# Fitting a helical minibinder to a DUF3828 protein

How does a small helical protein cover a surface that mixes oily aromatic rings, acidic side chains and exposed backbone? Burying the rings is favorable, but polar groups that lose their water need new partners. That is the problem posed by our target, a DUF3828 domain-containing protein from Rhodobacterales. All structures and binding effects here come from computer prediction, with none measured at the bench.

Target sequence: MKYSPIALSLFFWGSLGLGTANAQGVMFEYFATLSPRDTYSSEGVALNSVCAIVQQDRANVHRFGNPDGEEPDPFFTTSERRAMIQGKCDYDRTHHTVDRIRNRVIGFVFVRVYGSGGQVSRVEIQEAAG

Starting binder, 92 residues: MSEEEMLKLLRKFLLEVMEQVKKVFGELSEEERKEFISGVVKKFIEIKKLFKSEKQFKIFKDQAIKMFKRASKFSDVFADFAKDFIKAVEDV

Predicted structure:
Amino acid sequence: MKYSPIALSLFFWGSLGLGTANAQGVMFEYFATLSPRDTYSSEGVALNSVCAIVQQDRANVHRFGNPDGEEPDPFFTTSERRAMIQGKCDYDRTHHTVDRIRNRVIGFVFVRVYGSGGQVSRVEIQEAAG
Amino acid sequence: MSEEEMLKLLRKFLLEVMEQVKKVFGELSEEERKEFISGVVKKFIEIKKLFKSEKQFKIFKDQAIKMFKRASKFSDVFADFAKDFIKAVEDV
């Protein structure tokens, strides 16, 4: 399969990258490293879903000293806001699993949070590196 | 630019580059990889022009490199890209 030299093309970003129009319904977005640490609650209880791990990741960033040195987000700063993640995660369930995160097989993700009026409607998780 | 604006620009840059690396970089010849890196660096230089200070751009650059290094731990193709990119922007 022959590819065009995409590197000579600057078409997928413009000079106005700072003036981002919100994609419809997107509140904010961030990169995260879901690590084995994130697979346990703050009380040391093993977490059983990727969505719970995403919530714990934000707690570790905002409340527990950001031990993995991750990008902060502007919203999940309180436990009440982090709880809005529960039940809202949208991801490829065959690729993102608790075991693969715990064993460091995957974990570098891009998270896009949808909603309005301070309410979260969907938390989209996609593999950033793989 | 504000910190929030810088972070939005960083995410856009990273996401777009990472998507292209996932789609094509592993299939590229050595010469095509050099052209790919050159194009990404050219974009990176265009982004530099948006910053009022070298200090603020340094923060952006350091964050981009940090994120590419994190991604490289999960993908050999991306590790190859990150190595070449980091070398190429050393003086930018």
């Amino acid at each position: 399969m022959k590819y065009s030299p995409i590197a000579l093309s600057l078409f997928f970003w413009g000079s106005l990258g700072l003036g981002t129009a919100n994609a419809q319904g997107v509140m904010f977005e961030y990169f995260a490293t879901l690590s084995p640490r994130d697979t346990y609650s703050s009380e040391g209880v093993a977490l059983n879903s990727v969505c719970a791990i995403v919530q714990q990741d934000r707690a570790n960033v905002h409340r527990f000293g950001n031990p993995d040195g991750e990008e902060p987000d502007p919203f999940f700063t309180t436990s009440e806001r982090r709880a809005m993640i529960q039940g809202k995660c949208d991801y490829d369930r065959t690729h993102h699993t608790v075991d693969r995160i715990r064993n460091r097989v995957i974990g570098f993700v891009f998270v896009r949070v949808y909603g309005s009026g301070g309410q979260v409607s969907r938390v989209e998780i996609q593999e950033a590196a793989g | 630019m504000s910190e929030e604006e810088m972070l939005k620009l960083l995410r856009k840059f990273l996401l777009e580059v990472m998507e292209q690396v996932k789609k094509v970089f592993g299939e590229l010849s050595e010469e095509e990889r050099k052209e790919f890196i050159s194009g990404v660096v050219k974009k990176f230089i265009e982004i530099k022009k948006l910053f009022k200070s070298e200090k603020q751009f340094k923060i952006f650059k350091d964050q981009a490199i940090k994120m590419f290094k994190r991604a490289s731990k999960f993908s050999d193709v991306f590790a190859d890209f990150a190595k070449d990119f980091i070398k190429a922007v050393e003086d930018v």

Each step mutates the running best, initially this starting binder. Mutated residues always belong to the binder.

## Step 1: Leu28 to Phe, Glu32 to Leu

Loop residue Leu28 has no lasting target contact, and Glu32 in helix 2 only grazes target Tyr3. What do Phe and Leu offer here?

Result: The pair is predicted to be harmless, but brings no gain and is dropped. Neither new side chain settles against the target.

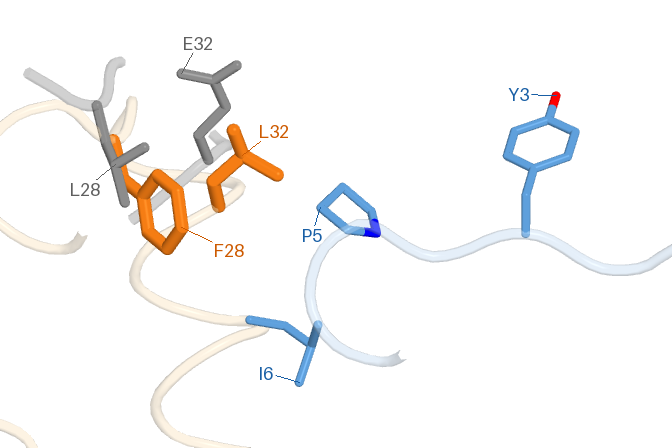
Leu28 to Phe and Glu32 to Leu near target Tyr3, with old side chains gray, new ones orange and target residues blue. In every panel, a dashed line is a polar contact in that particular model; a bond that most other predictions lack is treated as absent in the text.

## Step 2: Ala71 to Trp

Ala71 in helix 3 rests against target Phe108. What happens when Trp replaces its methyl group with a double ring?

Result: The predicted effect is strongly negative, and Ala stays. No reliable binding arrangement emerges, probably because the ring has too little room.

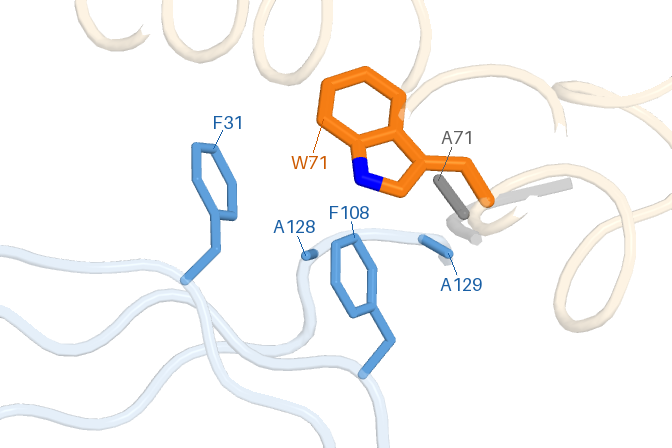
Ala71 to Trp beside target Phe31 and Phe108.

## Step 3: Gln63 to Arg, Phe74 to Tyr

In helix 3, Gln63 lacks a regular target partner, while Phe74 covers target Val105, Ile106, Gly107 and Phe108. How do Arg and Tyr compare?

Result: They are predicted to be helpful and enter the running best. Tyr74 keeps all those partners except Val105, and Arg63 finds none. The contacts do not explain the gain.

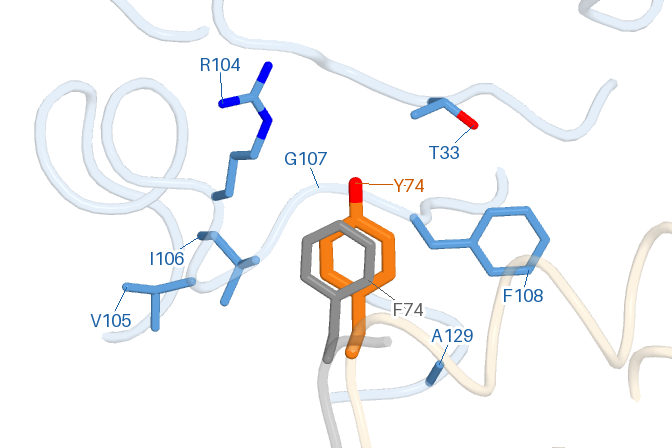
Phe74 to Tyr against target Val105 through Phe108.

## Step 4: Tyr74 to Ile

Tyr74 now spans target Ile106, Gly107 and Phe108. How does branched, nonpolar Ile fare there?

Result: The mutation is predicted to be harmful, so Tyr remains. Ile74 reaches only target Ile106, suggesting that a flat ring covers this stretch better.

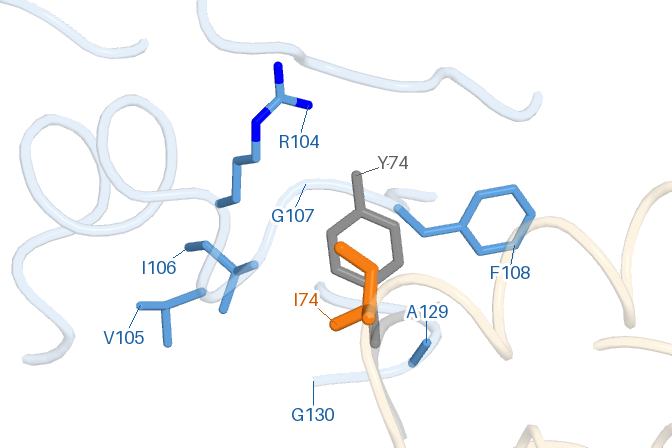
Tyr74 to Ile near target Ile106 and Phe108.

## Step 5: Arg11 to His

Arg11 in helix 1 lies against target Phe31 and Phe110, hydrogen-bonds to the target's Glu29 backbone and forms a salt bridge with its Glu71. What does His change?

Result: The predicted effect is positive, and His11 is carried forward. It touches both rings and hydrogen-bonds to target Glu71, while binder Lys12 and Lys22 gain contacts. A compact polar ring may suit this boundary between aromatic and acidic groups.

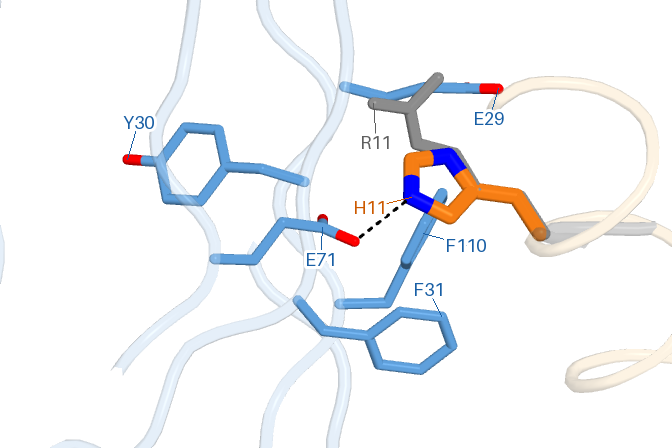
Arg11 to His among target Phe31, Glu71 and Phe110, with the old binder overlaid on the new pose.

## Step 6: Tyr74 to Lys

What if flexible, charged Lys takes the place of Tyr74 over target Ile106, Gly107 and Phe108?

Result: This is predicted to be very harmful and is discarded. The binder cannot be placed with confidence, plausibly because a charge replaces a ring on a largely nonpolar patch.

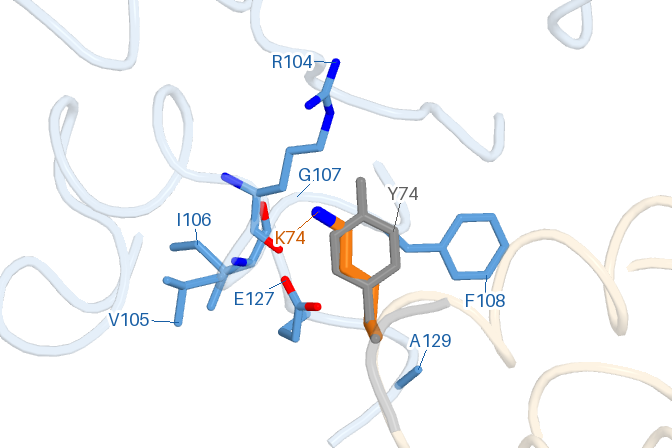
Tyr74 to Lys near target Ile106 and Phe108, with the variant overlaid on the earlier pose.

## Step 7: Lys23 to Glu, Tyr74 to Phe

Lys23 in helix 1 has no persistent target contact, and Tyr74 covers target Ile106 through Phe108. What follows from Glu at the first and Phe at the second?

Result: The predicted effect is negative, and neither is kept. Phe74 adds target Val105 and Glu23 stays unengaged. Binder Met18 trades target Ala128 for Phe31, and binder Lys22 leaves target Gly130. Either mutation could be responsible.

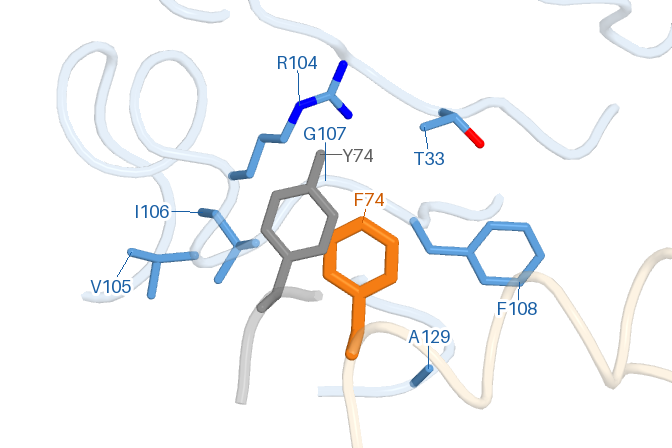
Tyr74 to Phe over target Val105 through Phe108.

## Step 8: Leu7 to Phe, Leu50 to Ala, Ala71 to Val

Leu7 in helix 1 brushes target Glu71, Leu50 in helix 2 has no stable target partner, and Ala71 meets target Phe108. How do Phe, Ala and Val perform?

Result: The trio is predicted to be very harmful and is rejected, although Phe7 contacts target Glu71 and Pro72, and Val71 adds target Ala129. Crowding at 71 or weaker internal packing at 50 could be the cause.

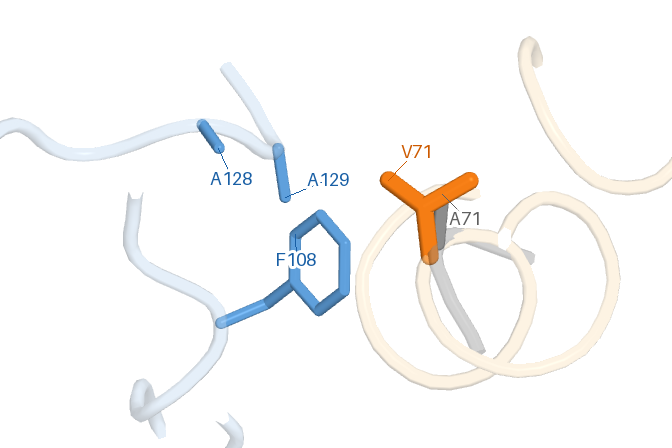
Ala71 to Val near target Phe108 and Ala129, with the binders overlaid.

## Step 9: Leu9 to Phe, Tyr74 to Gln

Leu9 in helix 1 currently holds nothing on the target, while Tyr74 lies across target Ile106 through Phe108. What do Phe and Gln bring?

Result: With a negative predicted effect, both are dropped. Phe9 finds no partner. Gln74 touches target Ile106 and Phe108 and hydrogen-bonds to the Gly107 backbone between them, which may not repay the loss of the ring.

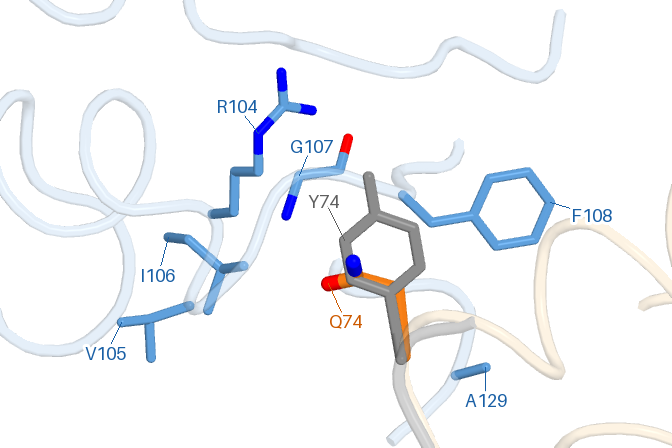
Tyr74 to Gln near target Gly107 and Phe108, with the binders overlaid.

## Step 10: Lys22 to Ser

Lys22 in helix 1 leans on Gly130, the target's last residue. Does shortening it to Ser matter?

Result: The predicted effect is neutral, and Lys stays. Ser22 only skims that glycine, so the contact seems to contribute little.

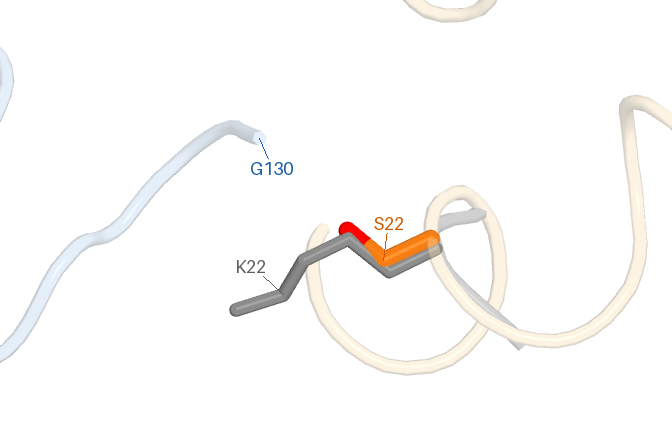
Lys22 to Ser beside target Gly130, with the binders overlaid.

## Step 11: Arg70 to Ala, Ala71 to Phe, Tyr74 to Ser

These helix 3 residues all touch target Phe108. Arg70 also hydrogen-bonds to the target backbone at Asp68 and Gly69, and Tyr74 covers target Ile106 and Gly107. What happens when Ala, Phe and Ser redistribute the bulk?

Result: The set is predicted to be harmful and is not kept. The binder shifts, with Ala70 on target Asp68, Phe71 on target Phe108 and Ala129, and Ser74 hardly engaged. A ring at 71 apparently cannot make up for what is removed.

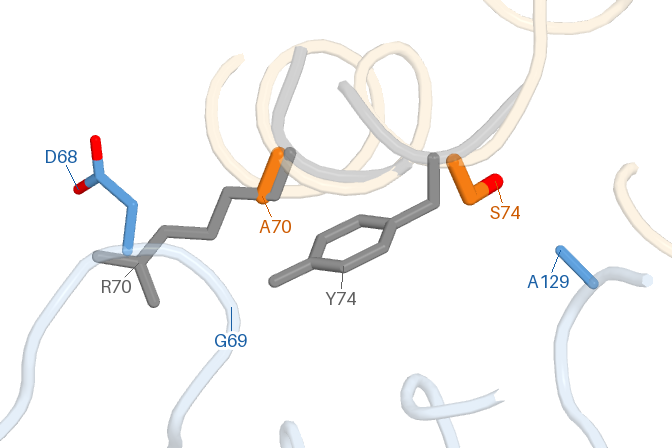
Tyr74 to Ser and Arg70 to Ala near target Asp68, Gly69 and Ala129, with the binders overlaid.

## Step 12: Lys12 to Leu

Lys12 in helix 1 touches target Leu16. How does a nonpolar Leu respond to that neighbor?

Result: It is predicted to be harmless, leaving the running best unchanged. Leu12 makes no lasting target contact, suggesting that this one is dispensable.

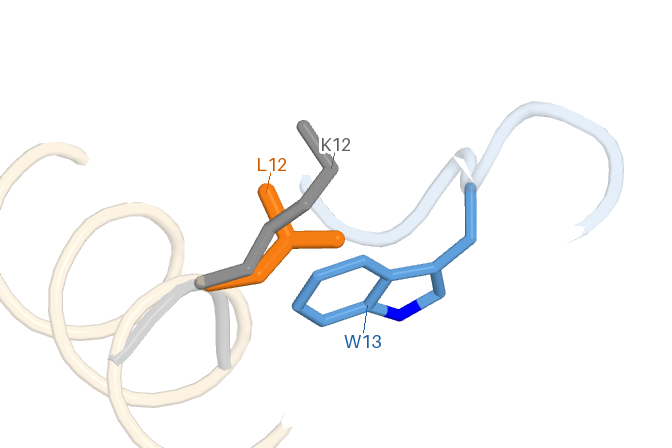
Lys12 to Leu with target Trp13, with the binders overlaid.

## Step 13: Met18 to Leu, Tyr74 to Phe, Phe78 to Gln

Met18 in helix 1 touches target Phe108 and Ala128, Tyr74 covers target Ile106 through Phe108, and Phe78 in helix 4 meets target Ala129. What comes of Leu, Phe and Gln?

Result: Together they are predicted to be helpful, and all join the running best. Leu18 meets target Phe31, Phe74 adds target Thr33 and Val105, and Gln78 hydrogen-bonds to the backbone of target Ala129. Pairing an amide with exposed backbone may contribute, but no mutation can be credited alone.

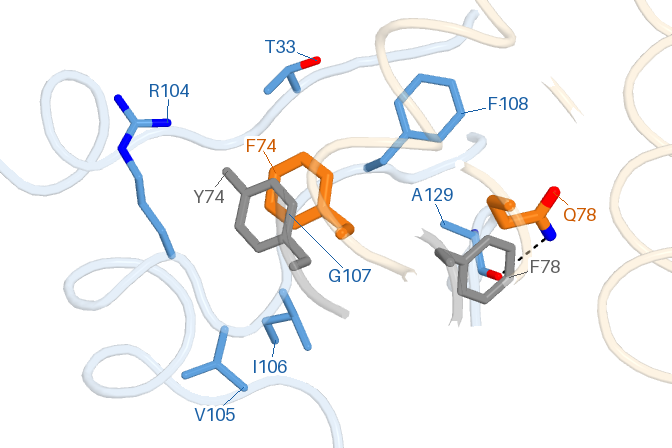
Tyr74 to Phe and Phe78 to Gln near target Thr33, Phe108 and Ala129.

## Step 14: His11 to Tyr, Leu15 to Phe

His11 and Leu15 in helix 1 share target Phe31 and Phe110, and His11 hydrogen-bonds to target Glu71. How do the larger Tyr and Phe fit?

Result: Predicted binding hardly changes, and neither is adopted. Phe15 keeps both rings, while Tyr11 hydrogen-bonds to the backbone of target Pro72 instead, perhaps an even trade.

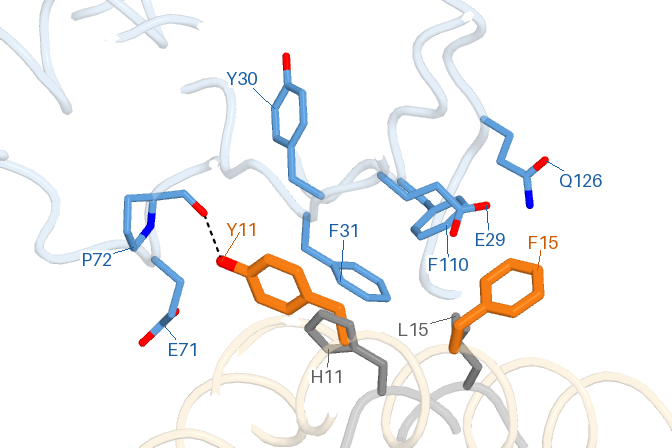
His11 to Tyr and Leu15 to Phe among target Phe31, Pro72 and Phe110.

## Step 15: Glu32 to Asp

Glu32 in helix 2 just reaches target Tyr3. What does the shorter Asp do?

Result: The predicted effect is negligible, so Glu remains. Asp32 grazes target Lys2, consistent with a peripheral position.

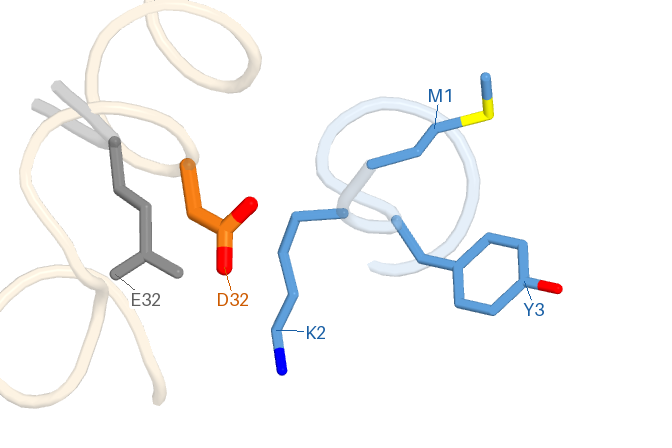
Glu32 to Asp near target Lys2 and Tyr3.

## Step 16: Met67 to Phe, Ala71 to Leu, Ser75 to Gly

Met67 in helix 3 bridges target Phe31 and Phe108, Ala71 touches the latter, and loop residue Ser75 brushes target Ala129. What do Phe, Leu and Gly make of this surface?

Result: A strongly negative predicted effect rules them out. No dependable pose appears. Crowding at 71 is again plausible, though the other mutations may share the blame.

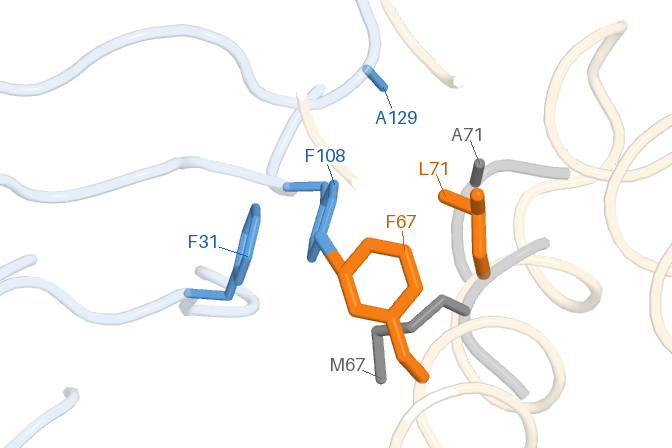
Met67 to Phe and Ala71 to Leu beside target Phe31 and Phe108.

## Step 17: Met67 to Leu, Arg70 to Leu

Met67 sits on target Phe31 and Phe108. Arg70 touches target Glu70 and Phe108 and hydrogen-bonds to the target's Asp68 and Gly69 backbone. What if both become Leu?

Result: The pair is predicted to be helpful and is kept. Leu67 holds both rings, Leu70 rests on target Phe108, and binder Phe13 gains target Trp13. Compact nonpolar packing may outweigh the lost hydrogen bonds.

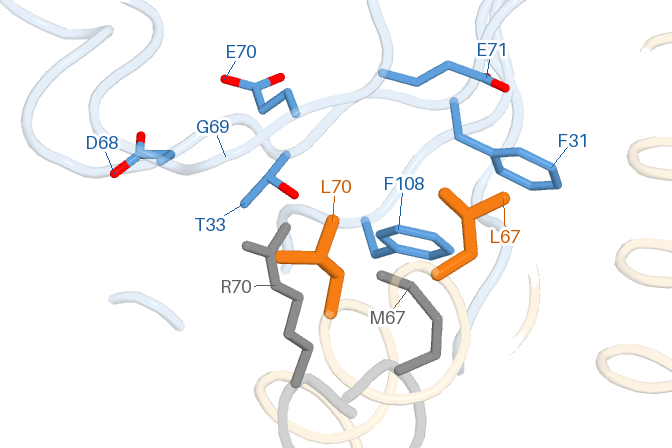
Met67 to Leu and Arg70 to Leu near target Phe31, Gly69 and Phe108.

## Step 18: His11 to Leu, Lys43 to Met

His11 contacts target Glu29, Phe31, Glu71 and Phe110, while Lys43 in helix 2 lies on target Trp13. How do nonpolar Leu and Met fare?

Result: They are predicted to be very harmful and are discarded. The binder moves, Leu11 retains only target Glu29 and Phe31, and Met43 switches to target Phe12. Losing the hydrogen bond to target Glu71 is a likely factor, though not isolated.

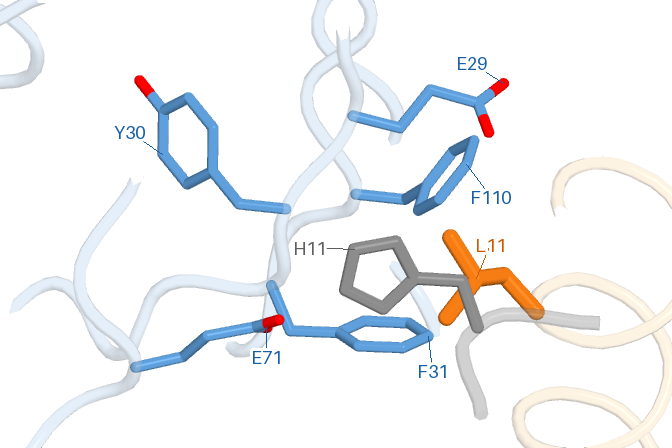
His11 to Leu among target Phe31, Glu71 and Phe110.

## Step 19: Phe74 to Tyr

Phe74 covers target Thr33 and Ile106 through Phe108. What is the hydroxyl of Tyr worth by itself?

Result: The predicted effect is neutral, and Phe stays. Tyr74 adds a hydrogen bond to target Arg104, yet the shared ring appears to be what counts.

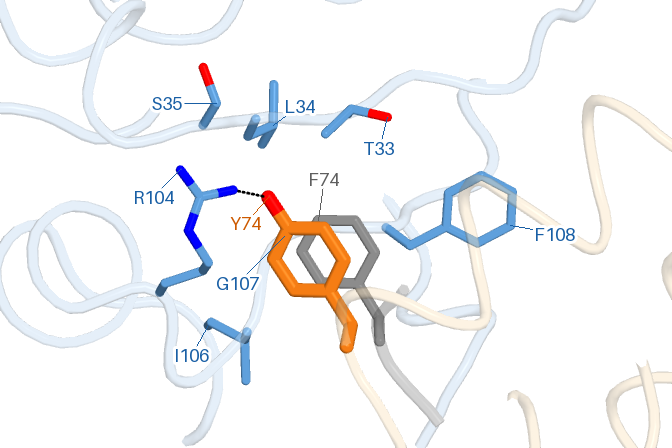
Phe74 to Tyr near target Arg104 and Phe108.

## What this target asks of a binder

The overall best design comes from step 17 and is predicted to bind far better than the start. It carries Arg11 to His, Met18 to Leu, Gln63 to Arg, Met67 to Leu, Arg70 to Leu and Phe78 to Gln, and its interface is modelled with confidence.

Final sequence: MSEEEMLKLLHKFLLEVLEQVKKVFGELSEEERKEFISGVVKKFIEIKKLFKSEKQFKIFKDRAIKLFKLASKFSDVQADFAKDFIKAVEDV

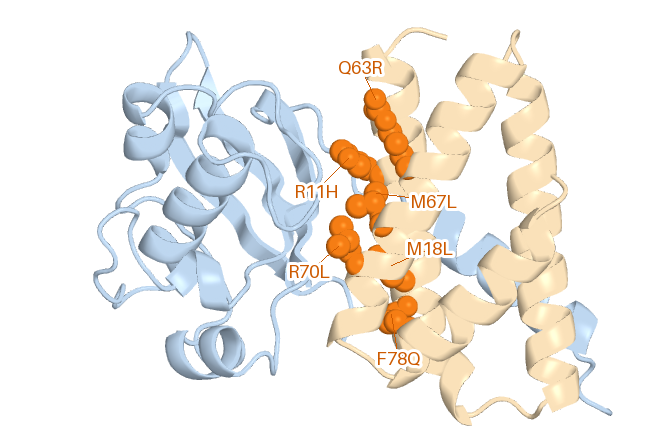
The final complex, with the target pale blue, the binder pale orange and side chains that differ from the start as orange spheres.

The predictions favor moderately sized nonpolar side chains around the target's aromatic strand residues: binder Leu14, Leu15, Leu18 and Leu67 on target Phe31, and binder Leu67 and Leu70 on target Phe108. They favor an aromatic ring, Phe or Tyr, at binder position 74, and a polar ring such as His at 11, where it can hydrogen-bond to target Glu71. An amide at 78 appears to suit the backbone of target Ala129, while the substitutions tried at binder positions 12, 22, 28 and 32 matter little.

The predictions argue against Ile, Lys, Gln or Ser at 74 and, less certainly, a purely nonpolar residue at 11. They also favor keeping Ala71 small, since every variant that enlarges it fares worse, although only Trp is tried alone.